# An antibody Fv against an Amycolatopsis XRE-family regulator

A tryptophan on one of the target's helices was the landmark of this site, touched by both chains of the starting antibody. The target is a transcriptional regulator with an XRE-family helix-turn-helix domain from Amycolatopsis, possibly just one domain of the protein.

Target sequence: MHEATPELGAALRAARKNAHWGVRELARRVGVHPAVISSWELGHRTPKPLDVAGILGALGVVGEQRQWILRMALTADLDRSLPGG

Starting Fv: VH: DVQLQESGPSLVKPSQTLSLTCSVTGDSSNSLGWSWIRKFPGNRLEYMGYVYTDGKTNYNPSLKSRISITRDTSKNQYYLDLNSVTTEDTATYYCANFFLSYWGQGTLVTVSA VL: DIVLTQSPATLSVTPGNSVSLSCRASQSVSGFLHWYQQKSHESPRLLIKYASERASGIPSRFRGRGRGTRFRLSINSVETEDFGMYFCQQSYRTPWTFGGGTKLEIK

This is the structural model for those sequences.
Amino acid sequence: MHEATPELGAALRAARKNAHWGVRELARRVGVHPAVISSWELGHRTPKPLDVAGILGALGVVGEQRQWILRMALTADLDRSLPGG
Amino acid sequence: DVQLQESGPSLVKPSQTLSLTCSVTGDSSNSLGWSWIRKFPGNRLEYMGYVYTDGKTNYNPSLKSRISITRDTSKNQYYLDLNSVTTEDTATYYCANFFLSYWGQGTLVTVSA
Amino acid sequence: DIVLTQSPATLSVTPGNSVSLSCRASQSVSGFLHWYQQKSHESPRLLIKYASERASGIPSRFRGRGRGTRFRLSINSVETEDFGMYFCQQSYRTPWTFGGGTKLEIK
């Protein structure tokens, strides 16, 4: 399913780069293959809200920024759960 | 919270480069990036583009060859350059955060011979 | 580009009454639609993000709904401070686009 938006993937990439983390380090911390991180950031796959929460926790993202990114993840997840979408 | 302020010339001649500065104050340590938006006479808003903290940009294709958005992290300032302007670029220019939840006051730029 | 069409262009209302503003997208934007208010000589203010979530500090009389291509912003019991321009904006596909606006004015 390809209902992931460039907005969510781009926000995750920006958050990672802002924390000065590489893809491999983040993948190790959250327990996924680095290709999965890259796929989420490029919008080829839509991460589940729990995956996004784990990423943000590992990166130390808090406050308003965290809430916005989580809302994006929730909105994208609802899109995936609907027929045709 | 963050505060944003646009600055730059209010009058630019056709064919010149429009250059604006966005000065950011407050807590910007977790910012994902910054956006530029303009409002034409007649209430039409156009999203111009953004720059992420890692330097990646996304520009409106209608502006692609003319627009550049850059930053100076040491000054906490973000810049818009729009090349080869015409009278059709007359607008109020706003800077905003990535999520468009904080906006600057806006600055009117008139392009006129 | 995804075109957002707002209607009506102008909406006249007596304070205390309720209104509903429409935003229609030329193709699905899922739930990635946001609403802004702009009063004269002010910058846009975010009202609703992701179709239905009020931004911080926005009164409960503002409510958004919709998904896909059809969205509405409701303002229950309009107050005099609510008059001005209202814009929808999509962040589903680049370039991000705005609607043409609805002017809410006193009747």

Every structure and binding effect described here was predicted by computation, not measured. Numbering runs sequentially along each chain. Antibody residues are marked VH or VL, and the rest belong to the target. Each variant was built on and compared with the parent sequence, meaning the best design up to that point.

## CDR-H1 and the light-chain loops

VH L32A + VL Y50F left the predicted likelihood of binding about the same, and neither change was kept. In CDR-H1, leucine had packed against target A11, A14, A15, Q65 and I69, whereas alanine only grazed A14 and Q65. In CDR-L2, phenylalanine retained the tyrosine's contacts with W68, R71 and M72 but lost T75. These losses do not explain the level result.

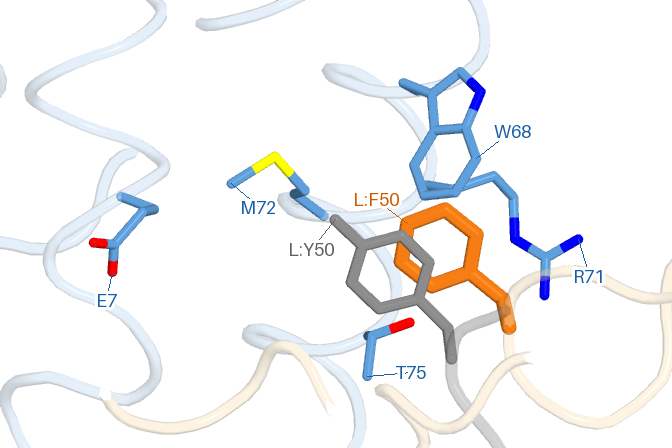
VL Y50F near target W68, R71, M72 and T75, with the old side chain gray, the new one orange and target residues blue. In every panel, a dashed line is a polar contact in that particular model; the description keeps to bonds found in a majority of the models.

VH L32F + VL Y92R was more likely to bind, by the model, and became the parent sequence. The pose shifted, and VH F32 reached target W68 while keeping A11, A14 and Q65. In CDR-L3, a tyrosine resting on target T5 gave way to an arginine forming a salt bridge with D79. Aromatic packing and charge pairing are both plausible gains, but neither change was tested alone.

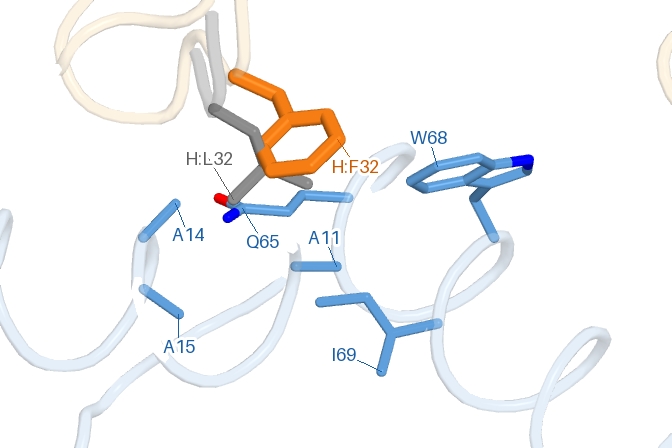
VH L32F among target A11, A14, A15, Q65, W68 and I69.

## CDR-H2 and CDR-L2

VH K56Y also raised the modelled chance of binding and was carried forward. The CDR-H2 lysine had just brushed target R13, another positive side chain. Tyrosine packed on A10 instead, and VH Y50 gained a hydrogen bond to E7, although VL E53 lost its salt bridge to R71. A neutral ring probably suited the small, nonpolar A10 surface better than a charge did.

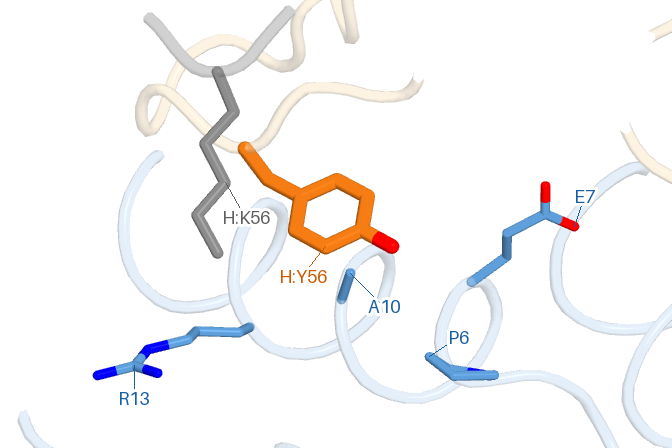
VH K56Y beside target P6, E7, A10 and R13.

With VL Y50S, binding became less likely in the model. The tyrosine had by now settled against target Q67 and R71, while serine hardly reached Q67. Nearby, VL F32 lost its packing on W68. Serine was apparently too short to stand in for the ring.

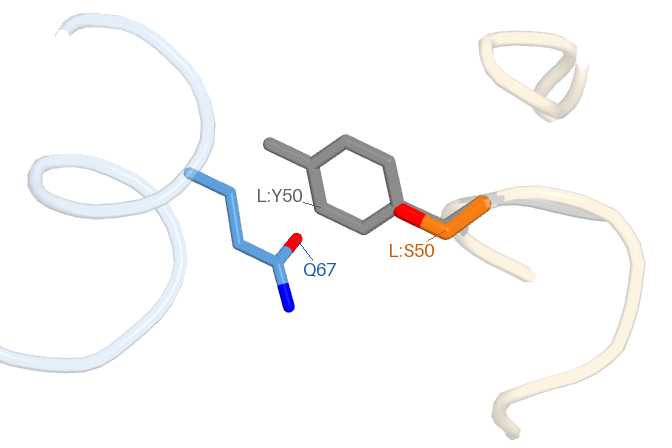
VL Y50S near target Q67, with the old binder overlaid on the new pose.

The model rated VH Y56R less likely to bind than the parent sequence. Arginine made a hydrogen bond to the backbone of target A10, but gave up the ring's packing and placed a positive charge close to R13. As with the original lysine, repulsion and poorer packing may have been the cost.

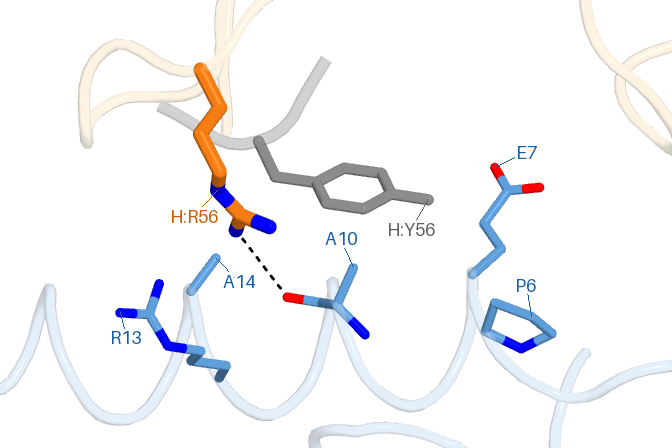
VH Y56R with target E7, A10, R13 and A14.

VH N58K made no real difference to the prediction and was not adopted. Neither asparagine nor lysine held a steady target contact from this CDR-H2 position, so the added charge had no lasting partner.

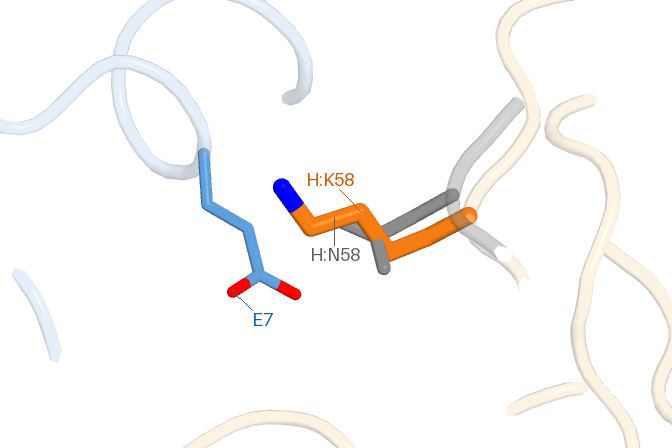
VH N58K and target E7.

VH Y50S lowered the computed likelihood of binding. This CDR-H2 tyrosine had hydrogen-bonded to target E7, whereas serine made no stable contact, and VH Y52 also lost its packing on A14. Serine has a hydroxyl too, so what went missing was probably the ring's reach and bulk.

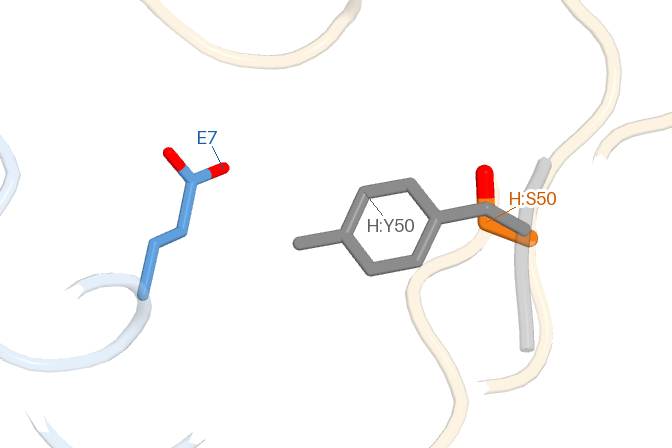
VH Y50S and target E7.

VH T53D + VH D54N came out less likely to bind, by the model. Threonine had lightly touched target A14 and N18, and aspartate only skimmed N18. Next door, asparagine kept A14 but lost K17. Moving the negative charge one position along may have suited the basic R13/K17 patch less well, though this pair could not separate the two effects.

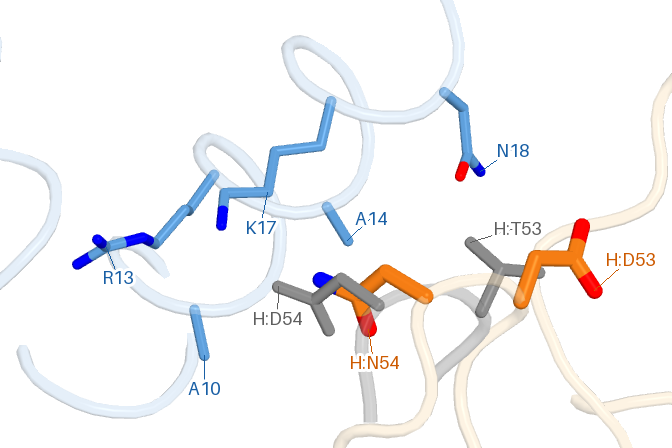
VH T53D + VH D54N facing target R13, A14, K17 and N18.

VL Y50F, this time alone, reduced the predicted chance of binding. The ring moved from target Q67 and R71 onto W68, R71, M72 and T75, but the whole pose shifted, and VH lost contacts with E7 and A11. The hydroxyl may have helped hold this parent sequence in place. Since the same change was neutral alongside VH L32A in the starting design, its effect seemed to depend on context.

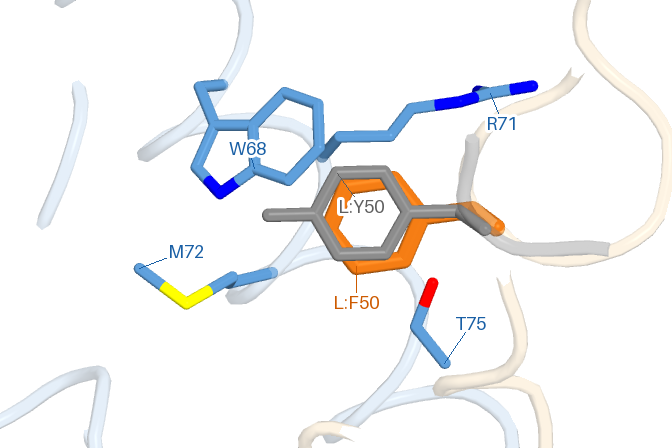
VL Y50F against target W68, R71, M72 and T75, with the old binder overlaid on the new pose.

For VH N58D, the model judged binding less likely. Neither residue touched the target steadily, but the hydrogen bond from VH Y50 to target E7 disappeared, as did the salt bridge from VL K49 to E64. Repulsion from E7 would fit aspartate faring worse than lysine, though no direct contact showed it.

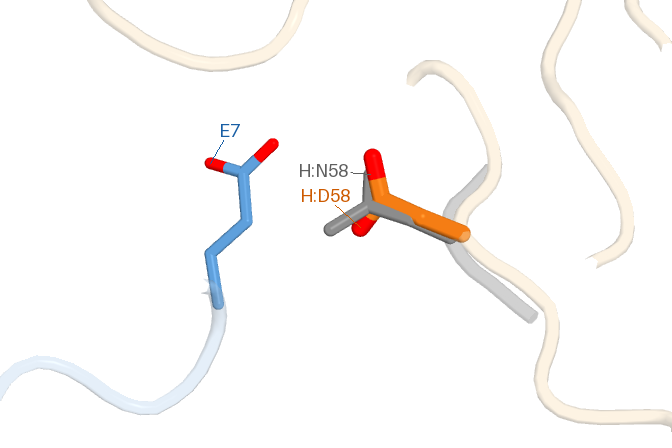
VH N58D and target E7.

## The CDR3 loops at target W68

VH F99L was about as likely to bind as the parent sequence, by the model, so phenylalanine stayed. Leucine preserved the CDR-H3 packing on target E64 and W68 and dropped Q65. A sizeable hydrophobic side chain seemed sufficient here, even without a ring.

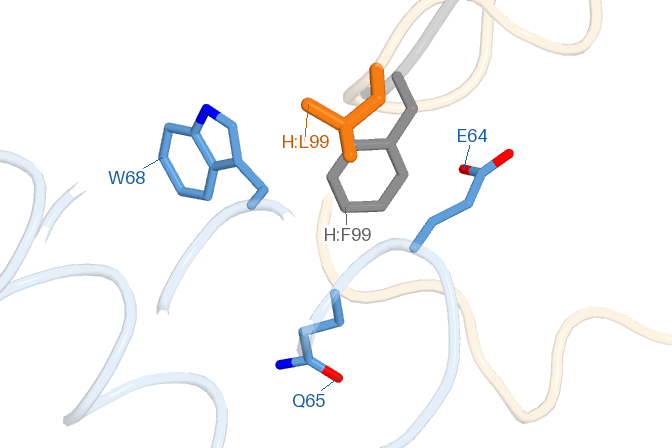
VH F99L with target E64, Q65 and W68.

VL W96F made binding more likely in the model and joined the parent sequence. Both rings packed on target W68 from CDR-L3. Elsewhere, hydrogen bonds formed from VH T53 to N18 and from VL K49 to Q67, while the VH Y50 bond to E7 and the VL K49 salt bridge to E64 were lost. The smaller ring may have let the chains settle better, but the contacts gave no clear explanation.

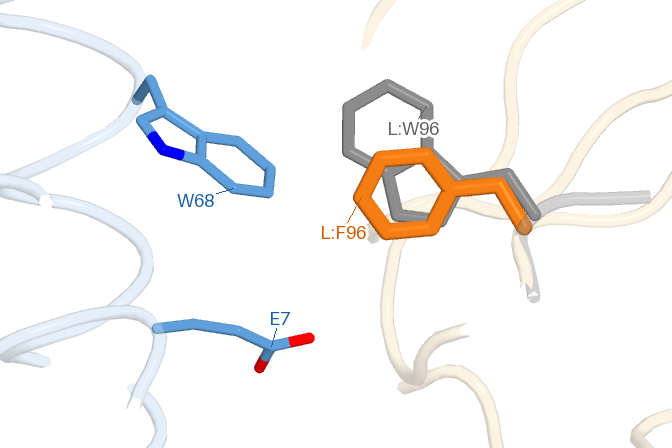
VL W96F near target E7 and W68.

## The two flanks of the site

VH D54N by itself was predicted to be less likely to bind. In the updated parent sequence, aspartate formed a salt bridge with target R13 and packed on A14 and K17, while asparagine retained only A14. The two side chains are similar in size, which points to the negative charge. This change could also have accounted for the earlier result with VH T53D.

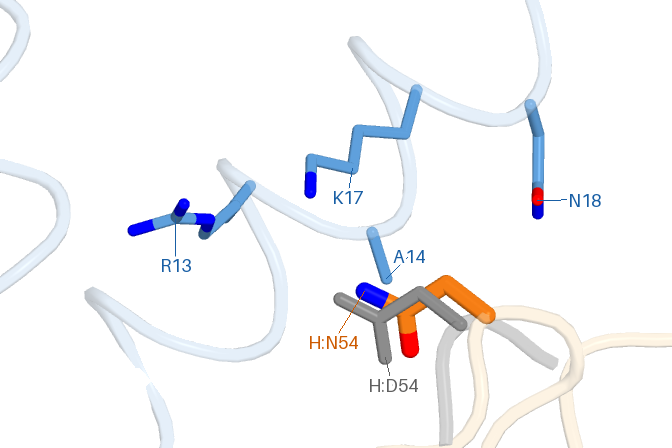
VH D54N beside target R13, A14, K17 and N18.

The modelled chance of binding was essentially unchanged by VH T57I, which was set aside. Neither side chain engaged the target steadily from this part of CDR-H2. VL F96 lost its contact with W68, with no evident penalty.

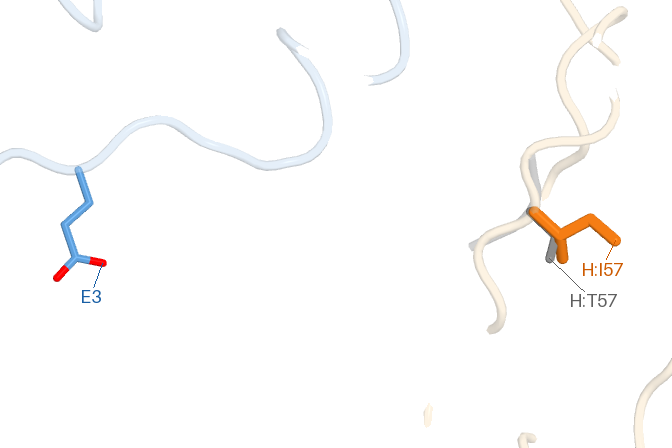
VH T57I and target E3.

VH Y56K + VL R92K was far less likely to bind, by the model. The VH lysine lost the packing on target A10. The VL lysine only grazed T75, where arginine had packed on it and formed a salt bridge with D79. Lysine had already fared worse at VH 56, so the share due to VL R92K was uncertain. Still, the shorter side chain did not reproduce arginine's contacts despite having the same charge.

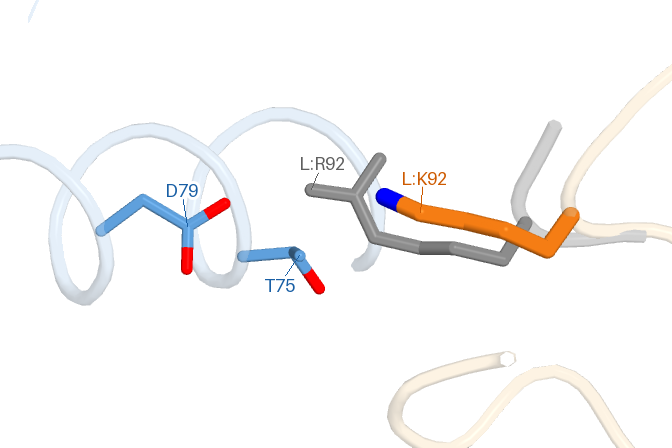
VL R92K near target T75 and D79.

VL S30T left the predicted odds of binding roughly where they were and was not retained. In CDR-L1, threonine's extra methyl turned a glancing contact with target T75 into packing, evidently too small a gain to matter.

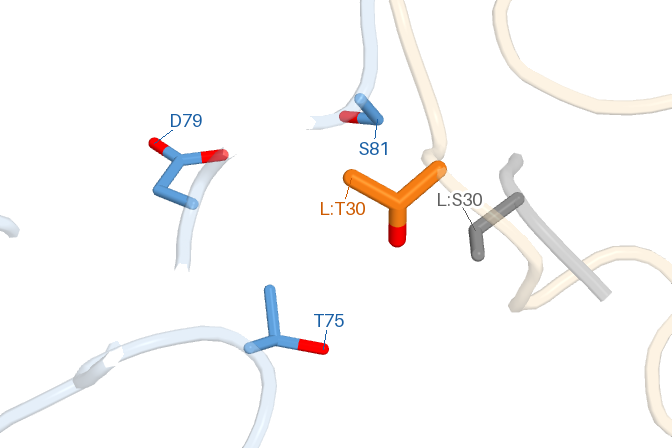
VL S30T with target T75, D79 and S81.

With VH Y59Q + VL E53Y, the model found binding much less likely. VH 59 had no steady target contact before or after. In CDR-L2, glutamate had hydrogen-bonded to target Q67 and formed a salt bridge with R71, while tyrosine packed on and hydrogen-bonded to R71 alone. The pose shifted, and CDR-H2 lost packing on A10 and A14. Losing the salt bridge is a plausible cause, but an indirect effect of VH Y59Q could not be excluded.

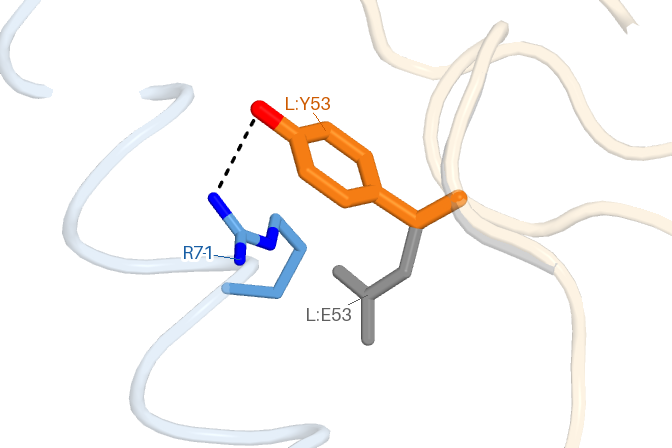
VL E53Y at target R71, with the old binder overlaid on the new pose.

## What this target wants from a binder

The best design carried VH L32F + VH K56Y + VL Y92R + VL W96F. By the model, it was far more likely to bind than the starting Fv, and its interface was predicted with confidence.

Best design: VH: DVQLQESGPSLVKPSQTLSLTCSVTGDSSNSFGWSWIRKFPGNRLEYMGYVYTDGYTNYNPSLKSRISITRDTSKNQYYLDLNSVTTEDTATYYCANFFLSYWGQGTLVTVSA VL: DIVLTQSPATLSVTPGNSVSLSCRASQSVSGFLHWYQQKSHESPRLLIKYASERASGIPSRFRGRGRGTRFRLSINSVETEDFGMYFCQQSRRTPFTFGGGTKLEIK

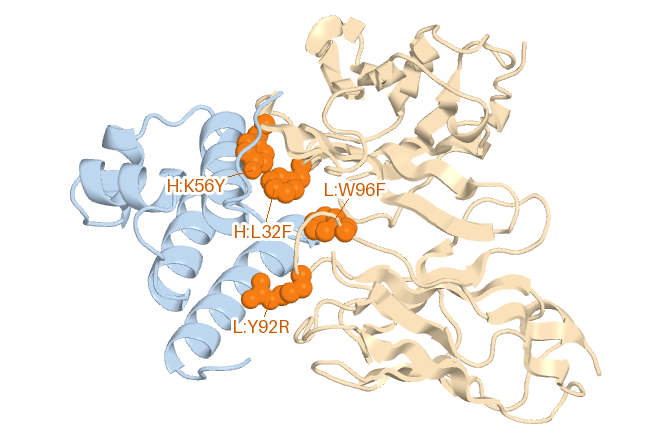
The whole complex, with the target pale blue, the Fv pale orange and the side chains that differ from the start as orange spheres.

The predictions favored a hydrophobic, largely aromatic cluster around target W68, supplied by VH F32, F98 and F99 and by VL F32 and F96. Leucine was tolerated at VH 99, and phenylalanine was preferred to tryptophan at VL 96. Tyrosine was favored at VH 56 against target A10, at VL 50 against Q67 and R71, and over serine at VH 50.

Around that core, the model favored complementary charges: VH D54 for target R13 and K17, VL E53 for R71, and VL R92 for D79. The aspartate had the clearest support, since the other two positions were only changed in pairs.

The predictions argued against a positive residue at VH 56, a neutral amide at VH 54, aspartate at VH 58, and shrinking either chain's Y50 to serine. VH N58K, VH T57I and VL S30T, all at the margins of the interface, brought no predicted benefit.